Biochemist: The target is an S-protein homolog from Brassicaceae, with this sequence: MRKYLLSFFLILISFDSMNSLMPPLFRKFNVEIVNLLGFNKKLKVHCKSGSHDFPITYLNSGEKFQFQFTILLTTLYWCNLWQGPNYKHHVVFDAFLPDKDFIDGTCTGMHRNVCSWIAEEDGIYVINKQFQGEYFMYRWDAPSKNTSTGALASEYEFRNT

The starting minibinder is: NETAEYIRQLMKNYVEAAKALLDDYGDDIAKKIYDFLMEEEKSKKKQVKDREKDRKEYYEKVKQ

Here is the predicted structure of the unmutated complex.
């Protein structure tokens, strides 16, 4: 009886991962932040999760900050970005959400298991396979709502517990 | 939000199942699963707190 209960528990976890509403649990996944600001501006990056607090990183033009993690039910990373040289322009956003619509719909990358965020002069873009390129997500210095962004970006931006 | 609530309920169900395994099974595997889920819940609470702090600081900044 005991090993059937443990097997049943493990089957439940596996079955929920295969459900269309569940993220792809236990998959290794990469998030990157890329500095494509003009005028050779640096990008200041500070990303965090519940279990990680990455060092503040300054990116030169064209450089990227990349990190890898294993997807779990509670995995969430958020990032603060600032434009150099005075670092007054600022944005905070969720760089990874543990939800299928985000992973498969918003931050798809061009290749599996990579989510790419691009910082440009007018805002933050995400690489999206459906658009075969950059998709505008967040404006620098925006208030709590970004009503001019596409439906995908708006929905994820306003998601709170 | 339906997705966030679904995830919360799923976590609760797994914690309850792990407790049942510990009561009936009591070996290292069930204990390891329970300890892992408890650590994930602790990390989630910290995550919510720290993320909310950063967002509040940002909103106060951009309102000015």
């Amino acid at each position: 009886m005991r090993k059937y209960l443990l097997s049943f528990f493990l089957i439940l976890i596996s079955f929920d991962s295969m459900n269309s509403l569940m993220p792809p649990l236990f998959r290794k996944f990469n998030v990157e932040i890329v500095n494509l600001l003009g005028f050779n501006k640096k990008l200041k990056v500070h990303c965090k999760s519940g279990s990680h607090d990455f060092p503040i990183t300054y990116l030169n033009s064209g450089e990227k900050f990349q990190f890898q993690f294993t997807i779990l039910l509670t995995t969430l990373y958020w990032c603060n970005l600032w434009q150099g040289p005075n670092y007054k322009h600022h944005v905070v956003f969720d760089a990874f959400l543990p939800d299928k619509d985000f992973i498969d719909g918003t931050c798809t990358g061009m290749h599996r298991n990579v989510c790419s965020w691009i910082a440009e002069e007018d805002g933050i873009y995400v690489i999206n396979k459906q658009f075969q390129g950059e998709y505008f997500m967040y404006r620098w210095d925006a208030p709590s709502k970004n009503t001019s962004t596409g439906a995908l970006a708006s929905e994820y931006e306003f998601r709170n517990t | 939000n339906e997705t966030a609530e679904y995830i919360r309920q799923l976590m609760k169900n797994y914690v309850e199942a792990a407790k049942a395994l510990l009561d009936d099974y009591g070996d290292d595997i069930a204990k390891k699963i329970y300890d892992f889920l408890m650590e994930e819940e602790k990390s989630k609470k910290k995550q919510v707190k720290d993320r909310e702090k950063d967002r509040k600081e940002y909103y106060e900044k951009v309102k000015q």

Structural biologist: All structures and binding outcomes here are computed predictions rather than measurements.

Biochemist: The first step makes the binder substitutions Q47->T and Y58->K. Both sit in helix 2, where Q47 hydrogen-bonds to the target backbone at G50 and T74, and Y58 at H90, D141 and A142. How does affinity change?

Structural biologist: It probably falls sharply, so the start remains the working design. No reliable pose emerges. Threonine may be too short to reach, and lysine lacks the ring that lies against target V91 and V92.

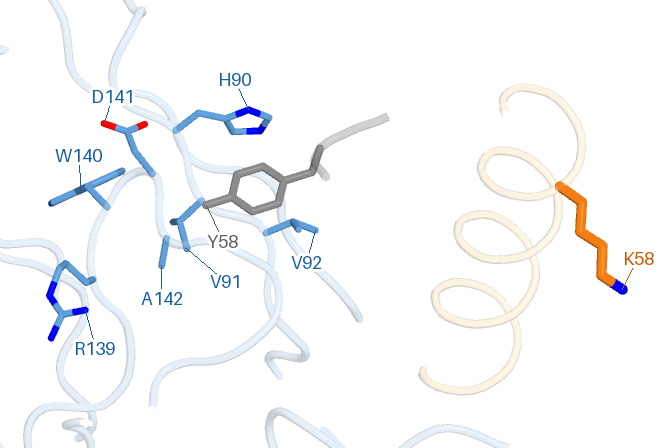
Y58->K overlaid on the earlier pose, with the old side chain gray, the new one orange, and target residues including H90, V91 and V92 blue. These views use one predicted model apiece and draw its polar contacts as dashes; only those that persist from model to model count as bonds in the text.

Biochemist: In helix 1, binder Y14 rests against target F9, L12 and I13, and Y25 against target R2. In helix 2, D50 touches target W78. Do Y14->M, Y25->D and D50->R bring a gain?

Structural biologist: No, predicted affinity drops steeply, and the binder's placement becomes uncertain. Removing two aromatic rings may cost helix 1 its packing, though the charge reversal could also matter.

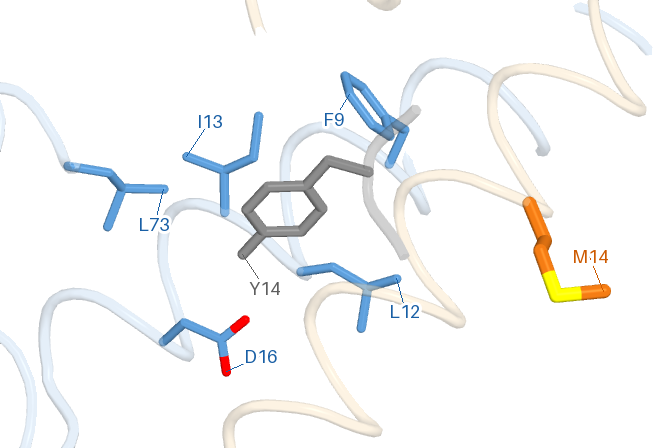
Y14->M overlaid on the earlier pose, near target F9, L12 and I13.

Biochemist: Binder R51 and R55 both form salt bridges with target D94, and Y58 lies along target H90 to V92. Tell me whether R51->Y, R55->V and Y58->F gain or lose affinity.

Structural biologist: They are predicted to lose a great deal, leaving no trustworthy pose. Giving up both bridges and the Y58 hydroxyl together may be too much, but no single substitution can be blamed.

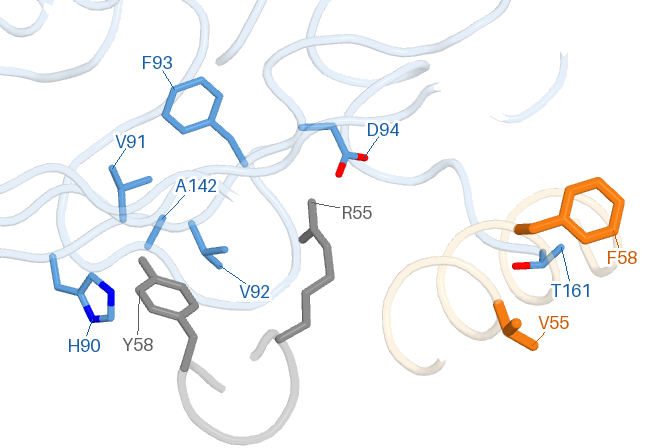
Y58->F and R55->V overlaid on the earlier pose, near target H90, V92 and D94.

Biochemist: Binder T3, early in helix 1, has no steady partner, while K44 touches target T74. Explain briefly how T3->V with K44->T changes binding.

Structural biologist: The pair boosts modelled binding and enters the working design. V3 meets target L97 and P98, T44 still touches target T74, and the pose shifts, bringing binder I7 against target T74 and P98. Valine plausibly suits that nonpolar patch, though either substitution could be responsible.

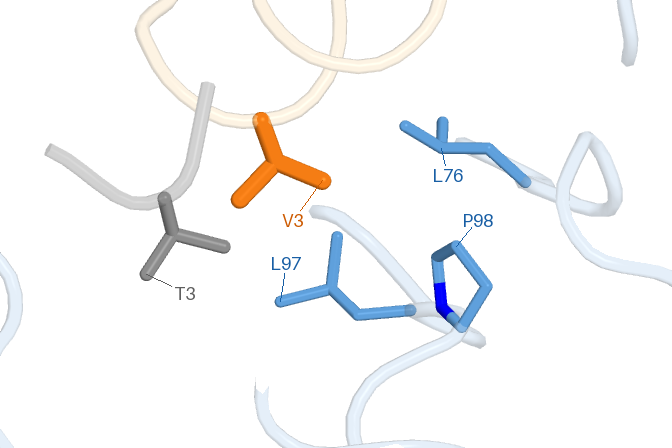
T3->V near target L97 and P98, with the old binder overlaid on the new pose.

Biochemist: Binder L37 touches target F9, D50 touches target W78, and Y58 bonds to the target backbone at H90 and A142. With L37->M, D50->I and Y58->W, is binding tighter or looser?

Structural biologist: Much looser, by prediction, with no dependable pose. Tryptophan may not fit the tyrosine's site, but the other changes cloud that inference.

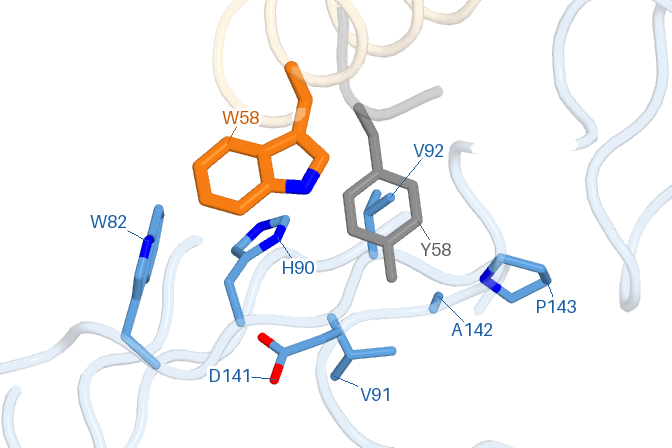
Y58->W beside target H90, V91, V92 and A142.

Biochemist: Binder L10, in helix 1, leans on target D16. Estimate whether L10->H improves, impairs or maintains binding.

Structural biologist: It likely impairs binding severely. Histidine only grazes target L73, which suggests that a polar ring fills this space less well than leucine.

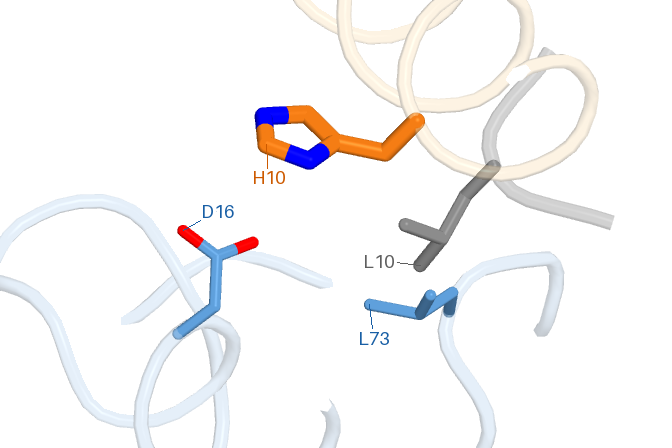
L10->H with target D16 and L73.

Biochemist: Further along that helix, A18 sits against target F9. How does A18->I change affinity?

Structural biologist: It probably lowers it, so alanine stays. Isoleucine still touches target F9, and binder L10 picks up target L73. Those contacts don't explain the loss.

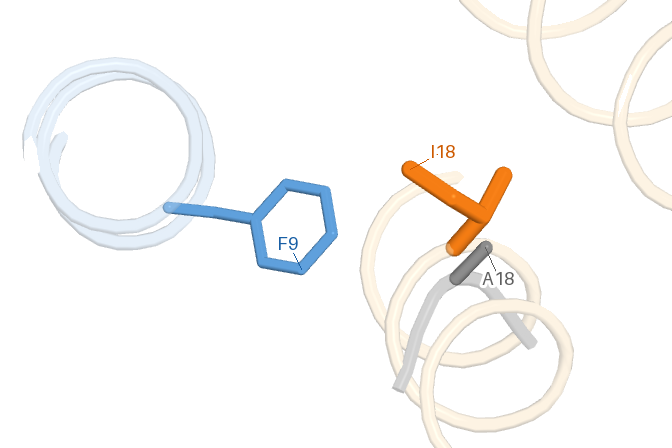
A18->I beside target F9.

Biochemist: Binder L10 contacts target D16, and Y58 lies along target H90 to V92. Is L10->N with Y58->K a gain in affinity?

Structural biologist: No, a large loss is expected, and the binder cannot be placed reliably. Both substitutions remove packing surface, which may be the cause.

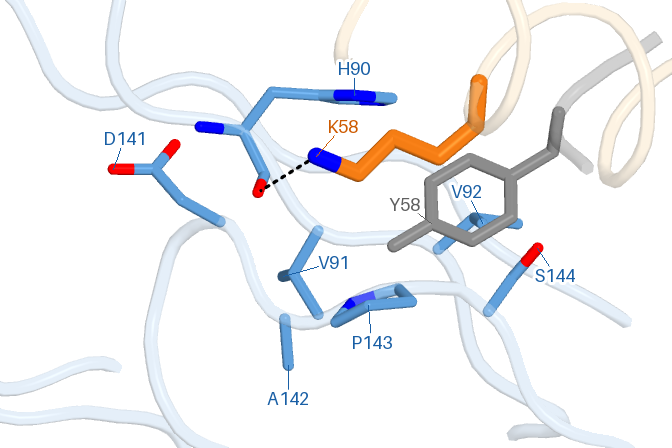
Y58->K near target H90, V92 and A142.

Biochemist: Binder D54, in helix 2, forms a salt bridge with target K48 and hydrogen bonds with target W78 and N80. Tell me whether D54->L gains or loses affinity.

Structural biologist: It loses heavily in the prediction, with no convincing pose. Leucine is similar in shape but can make none of those bonds, so the carboxylate probably anchors this region.

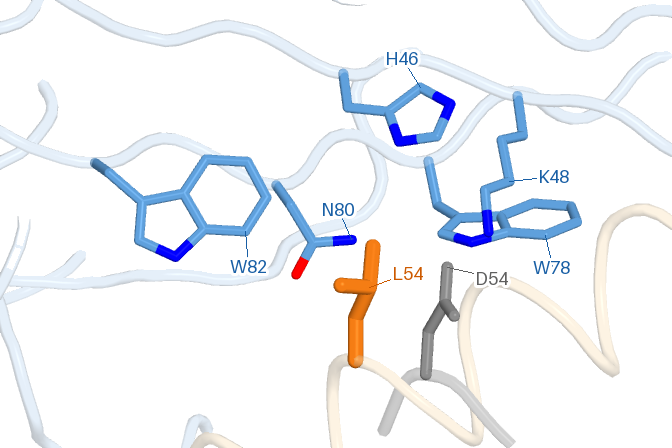
D54->L overlaid on the earlier pose, near target K48, W78 and N80.

Biochemist: Binder D24 has no consistent contact, E40 brushes target T74, and D50 rests on target W78. Explain how D24->L, E40->S and D50->F change binding.

Structural biologist: They badly erode predicted binding, and the pose is unresolved. Three negative charges disappear together, but these modest contacts point to no clear cause.

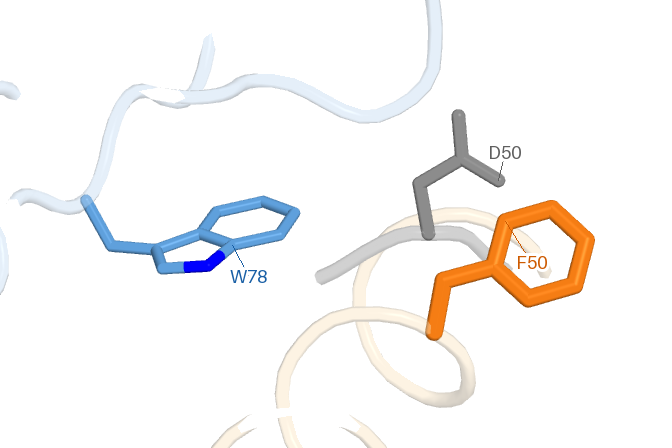
D50->F beside target W78.

Biochemist: Binder V3 touches target L97 and P98, R55 pairs with target D94, and V62 meets target D141 and P143. Do V3->I, R55->V and V62->K tighten or loosen binding?

Structural biologist: They are expected to loosen it greatly, with no credible placement. Valine at 55 cannot bond to the target's D94 carboxylate, one possible cause among these changes.

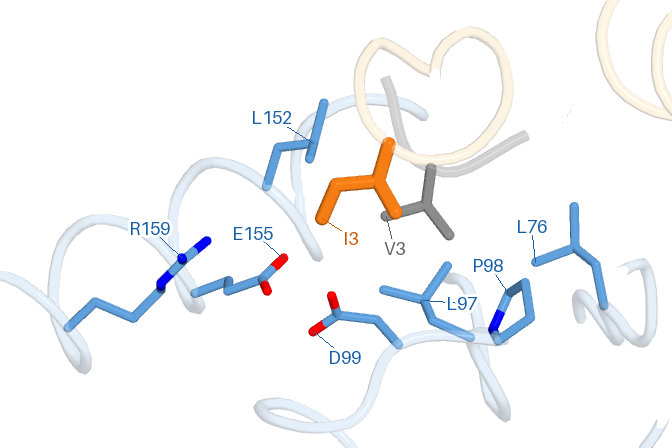
V3->I near target L76, L97 and P98.

Biochemist: Binder Y25 now touches target L5, while D54 and R55 bridge to target K48 and D94. Estimate the effect of Y25->Q, D54->F and R55->N.

Structural biologist: They likely impair binding severely, and the pose is again doubtful. Both salt bridges are removed, and judging from D54->L, losing the aspartate might suffice.

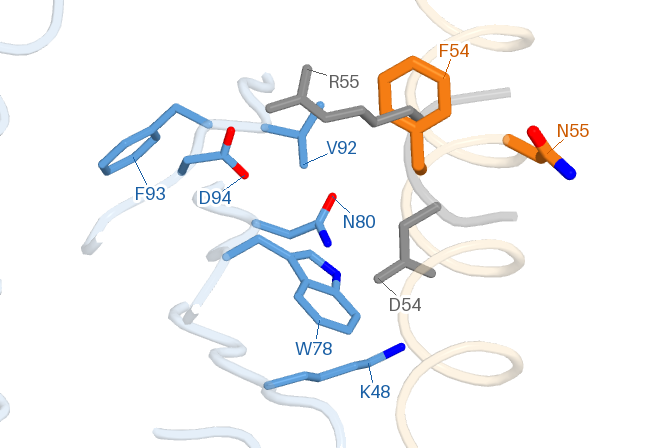
D54->F and R55->N overlaid on the earlier pose, near target K48, W78 and D94.

Biochemist: Binder Q47 bonds to the backbone of target G50, R51 contacts target L76, W78 and D94, and Y59 touches target P143. How do Q47->N, R51->L and Y59->I change affinity?

Structural biologist: They probably lower it drastically, leaving no reliable contacts to inspect. Asparagine may fall short of the backbone, and leucine offers target D94 no polar partner.

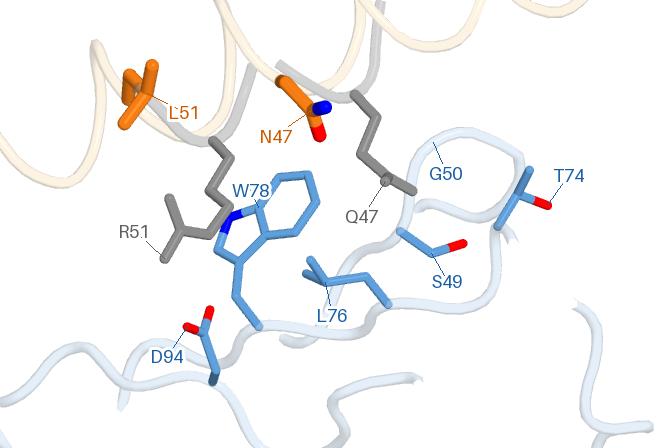
Q47->N and R51->L overlaid on the earlier pose, near target G50, W78 and D94.

Biochemist: Binder L37, in helix 2, lies against target F9. Is L37->V a gain-of-affinity substitution?

Structural biologist: Yes, predicted affinity improves greatly, and V37 joins the working design. It meets target F8 and L73 in a shifted pose. Binder L10 and N13 reach target M18, N13 hydrogen-bonds to target S17, and binder A18 and L21 leave target F9. The shorter side chain may let the helices settle more favorably against the target.

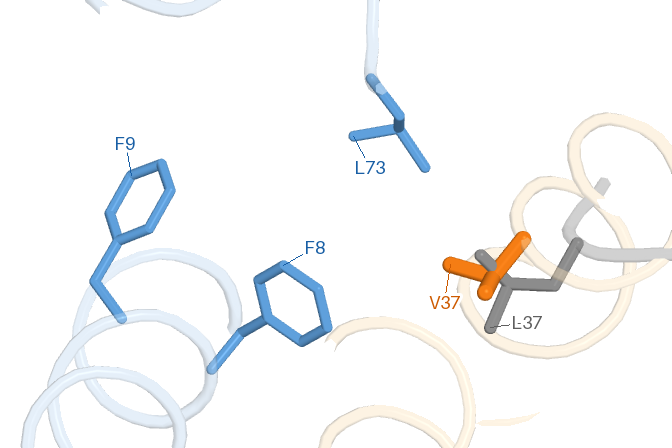
L37->V with target F8, F9 and L73.

Biochemist: In this pose, binder A18 only skims target F8. Tell me whether A18->I gains or loses affinity here.

Structural biologist: It is predicted to lose a great deal. Isoleucine scarcely reaches target L6, and the pose moves, separating binder Y6 from target P98 and D99, and L10 from target M18. Both isoleucine results suggest that extra bulk fits poorly here.

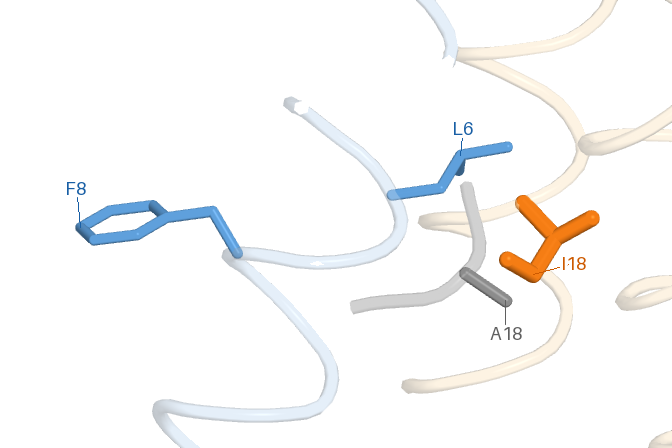
A18->I near target L6 and F8.

Biochemist: Binder V3 now lightly touches target D94 and L97, and Q47 bonds to the target backbone at G50 and T74. Explain how V3->N with Q47->H changes binding.

Structural biologist: It strongly erodes modelled binding. N3 gains a hydrogen bond to target D94, and H47 keeps the bond to target T74 but loses that to G50. Binder Y14 also lets go of target L73 and T74. The lost backbone bonds may outweigh the gain, though neither substitution is isolated.

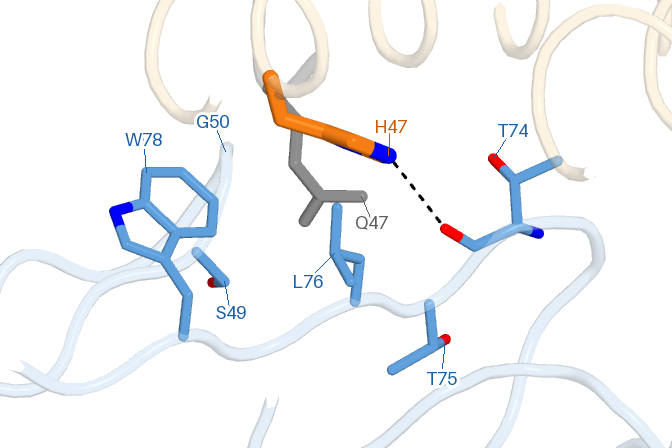
Q47->H among target G50, T74, L76 and W78.

Biochemist: Binder Y25 touches target K3 and Y4 and bonds to target S7, R55 pairs with target D94, and Y59 meets target S144. With Y25->F, R55->Y and Y59->R, is binding tighter or looser?

Structural biologist: Neither; predicted binding is about the same, and the working design stands. F25 retains some packing without the hydrogen bond, and R59 hardly reaches target S144. Y55 hydrogen-bonds to target D94 and lies against target V92, F93 and S144. Gains and losses may cancel.

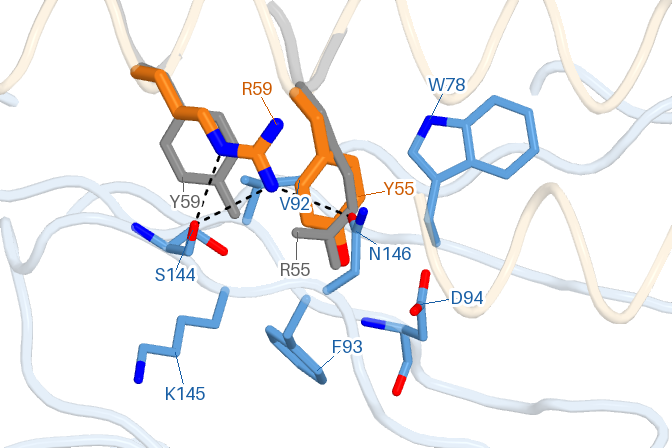
R55->Y and Y59->R near target V92, F93, D94 and S144.

Biochemist: Binder S43 and K63 lack steady partners, while R51 lies over target L76 and W78 and bridges to target D94. Estimate the effect of S43->I, R51->Y and K63->N.

Structural biologist: They likely improve binding, and all three are kept. Y51 preserves the packing and hydrogen-bonds to target D94, I43 reaches target G50, and N63 brushes target P143. Binder E40 also gains a bond to the backbone of target L73. Tyrosine seems able to fill both of arginine's roles, but the credit belongs to the set.

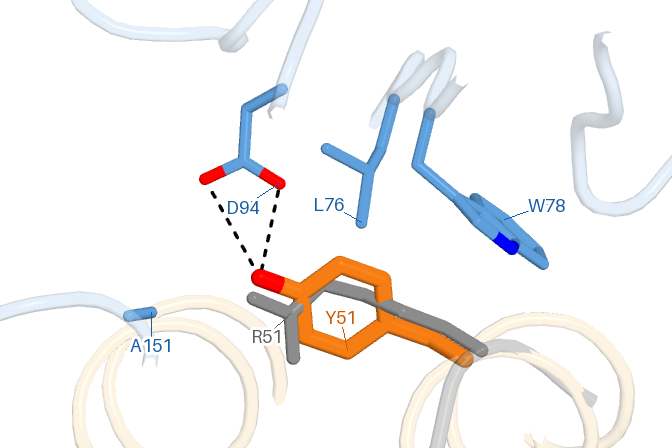
R51->Y with target L76, W78 and D94.

Biochemist: Binder A18 grazes target F8, I29 rests on target M1 and Y4, and K46 just reaches target G50. How do A18->L, I29->V and K46->Y change affinity?

Structural biologist: They probably lower it sharply, and none is kept. The pose is too uncertain to read. Bulk at 18 is a suspect, given A18->I, though the others may contribute.

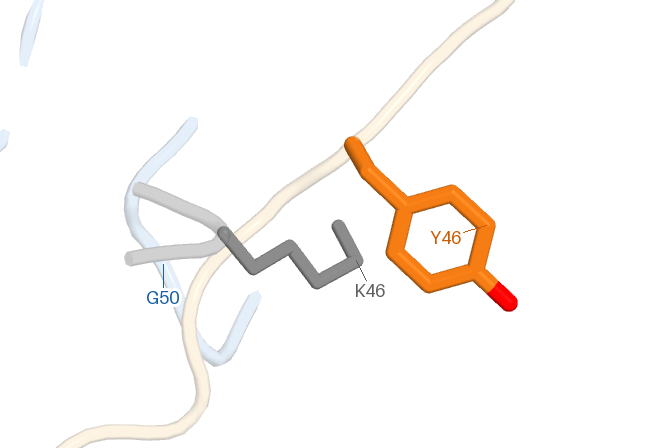
K46->Y overlaid on the earlier pose, near target G50.

Biochemist: Which design ranks best overall?

Structural biologist: The one carrying T3->V, L37->V, S43->I, K44->T, R51->Y and K63->N. It has a confidently modelled interface and is predicted to bind far better than the start: NEVAEYIRQLMKNYVEAAKALLDDYGDDIAKKIYDFVMEEEKITKKQVKDYEKDRKEYYEKVNQ

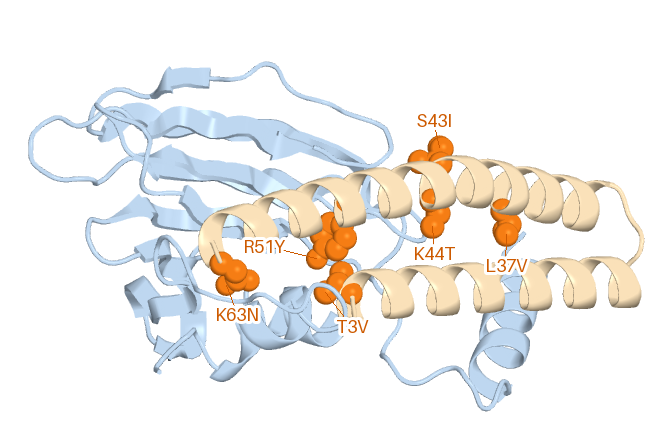
The whole final complex, with the target pale blue, the binder pale orange, and side chains that differ from the start as orange spheres.

Biochemist: What does this target want from a binder?

Structural biologist: Along helix 2, the predictions favor well-placed polar groups amid packing. The clearest case is an aspartate at binder position 54, facing target K48 and W78. They also favor keeping binder Q47 and Y58, which bond to the target backbone, although that evidence comes only from combined substitutions. At 51 and 55, they favor side chains able to bond to target D94, and either arginine or tyrosine can serve.

Toward the target's N-terminal helix and nearby loops, they favor nonpolar side chains of a particular size: valine at binder position 37, alanine at 18 and leucine at 10. Binder Y14 spreads across target F8, L12 and L73, and V3 reaches target L97, though neither one's contribution is isolated.

They argue against enlarging position 18, making 10 polar, putting a hydrophobic residue at 54, or stripping several bonding groups from helix 2 at once.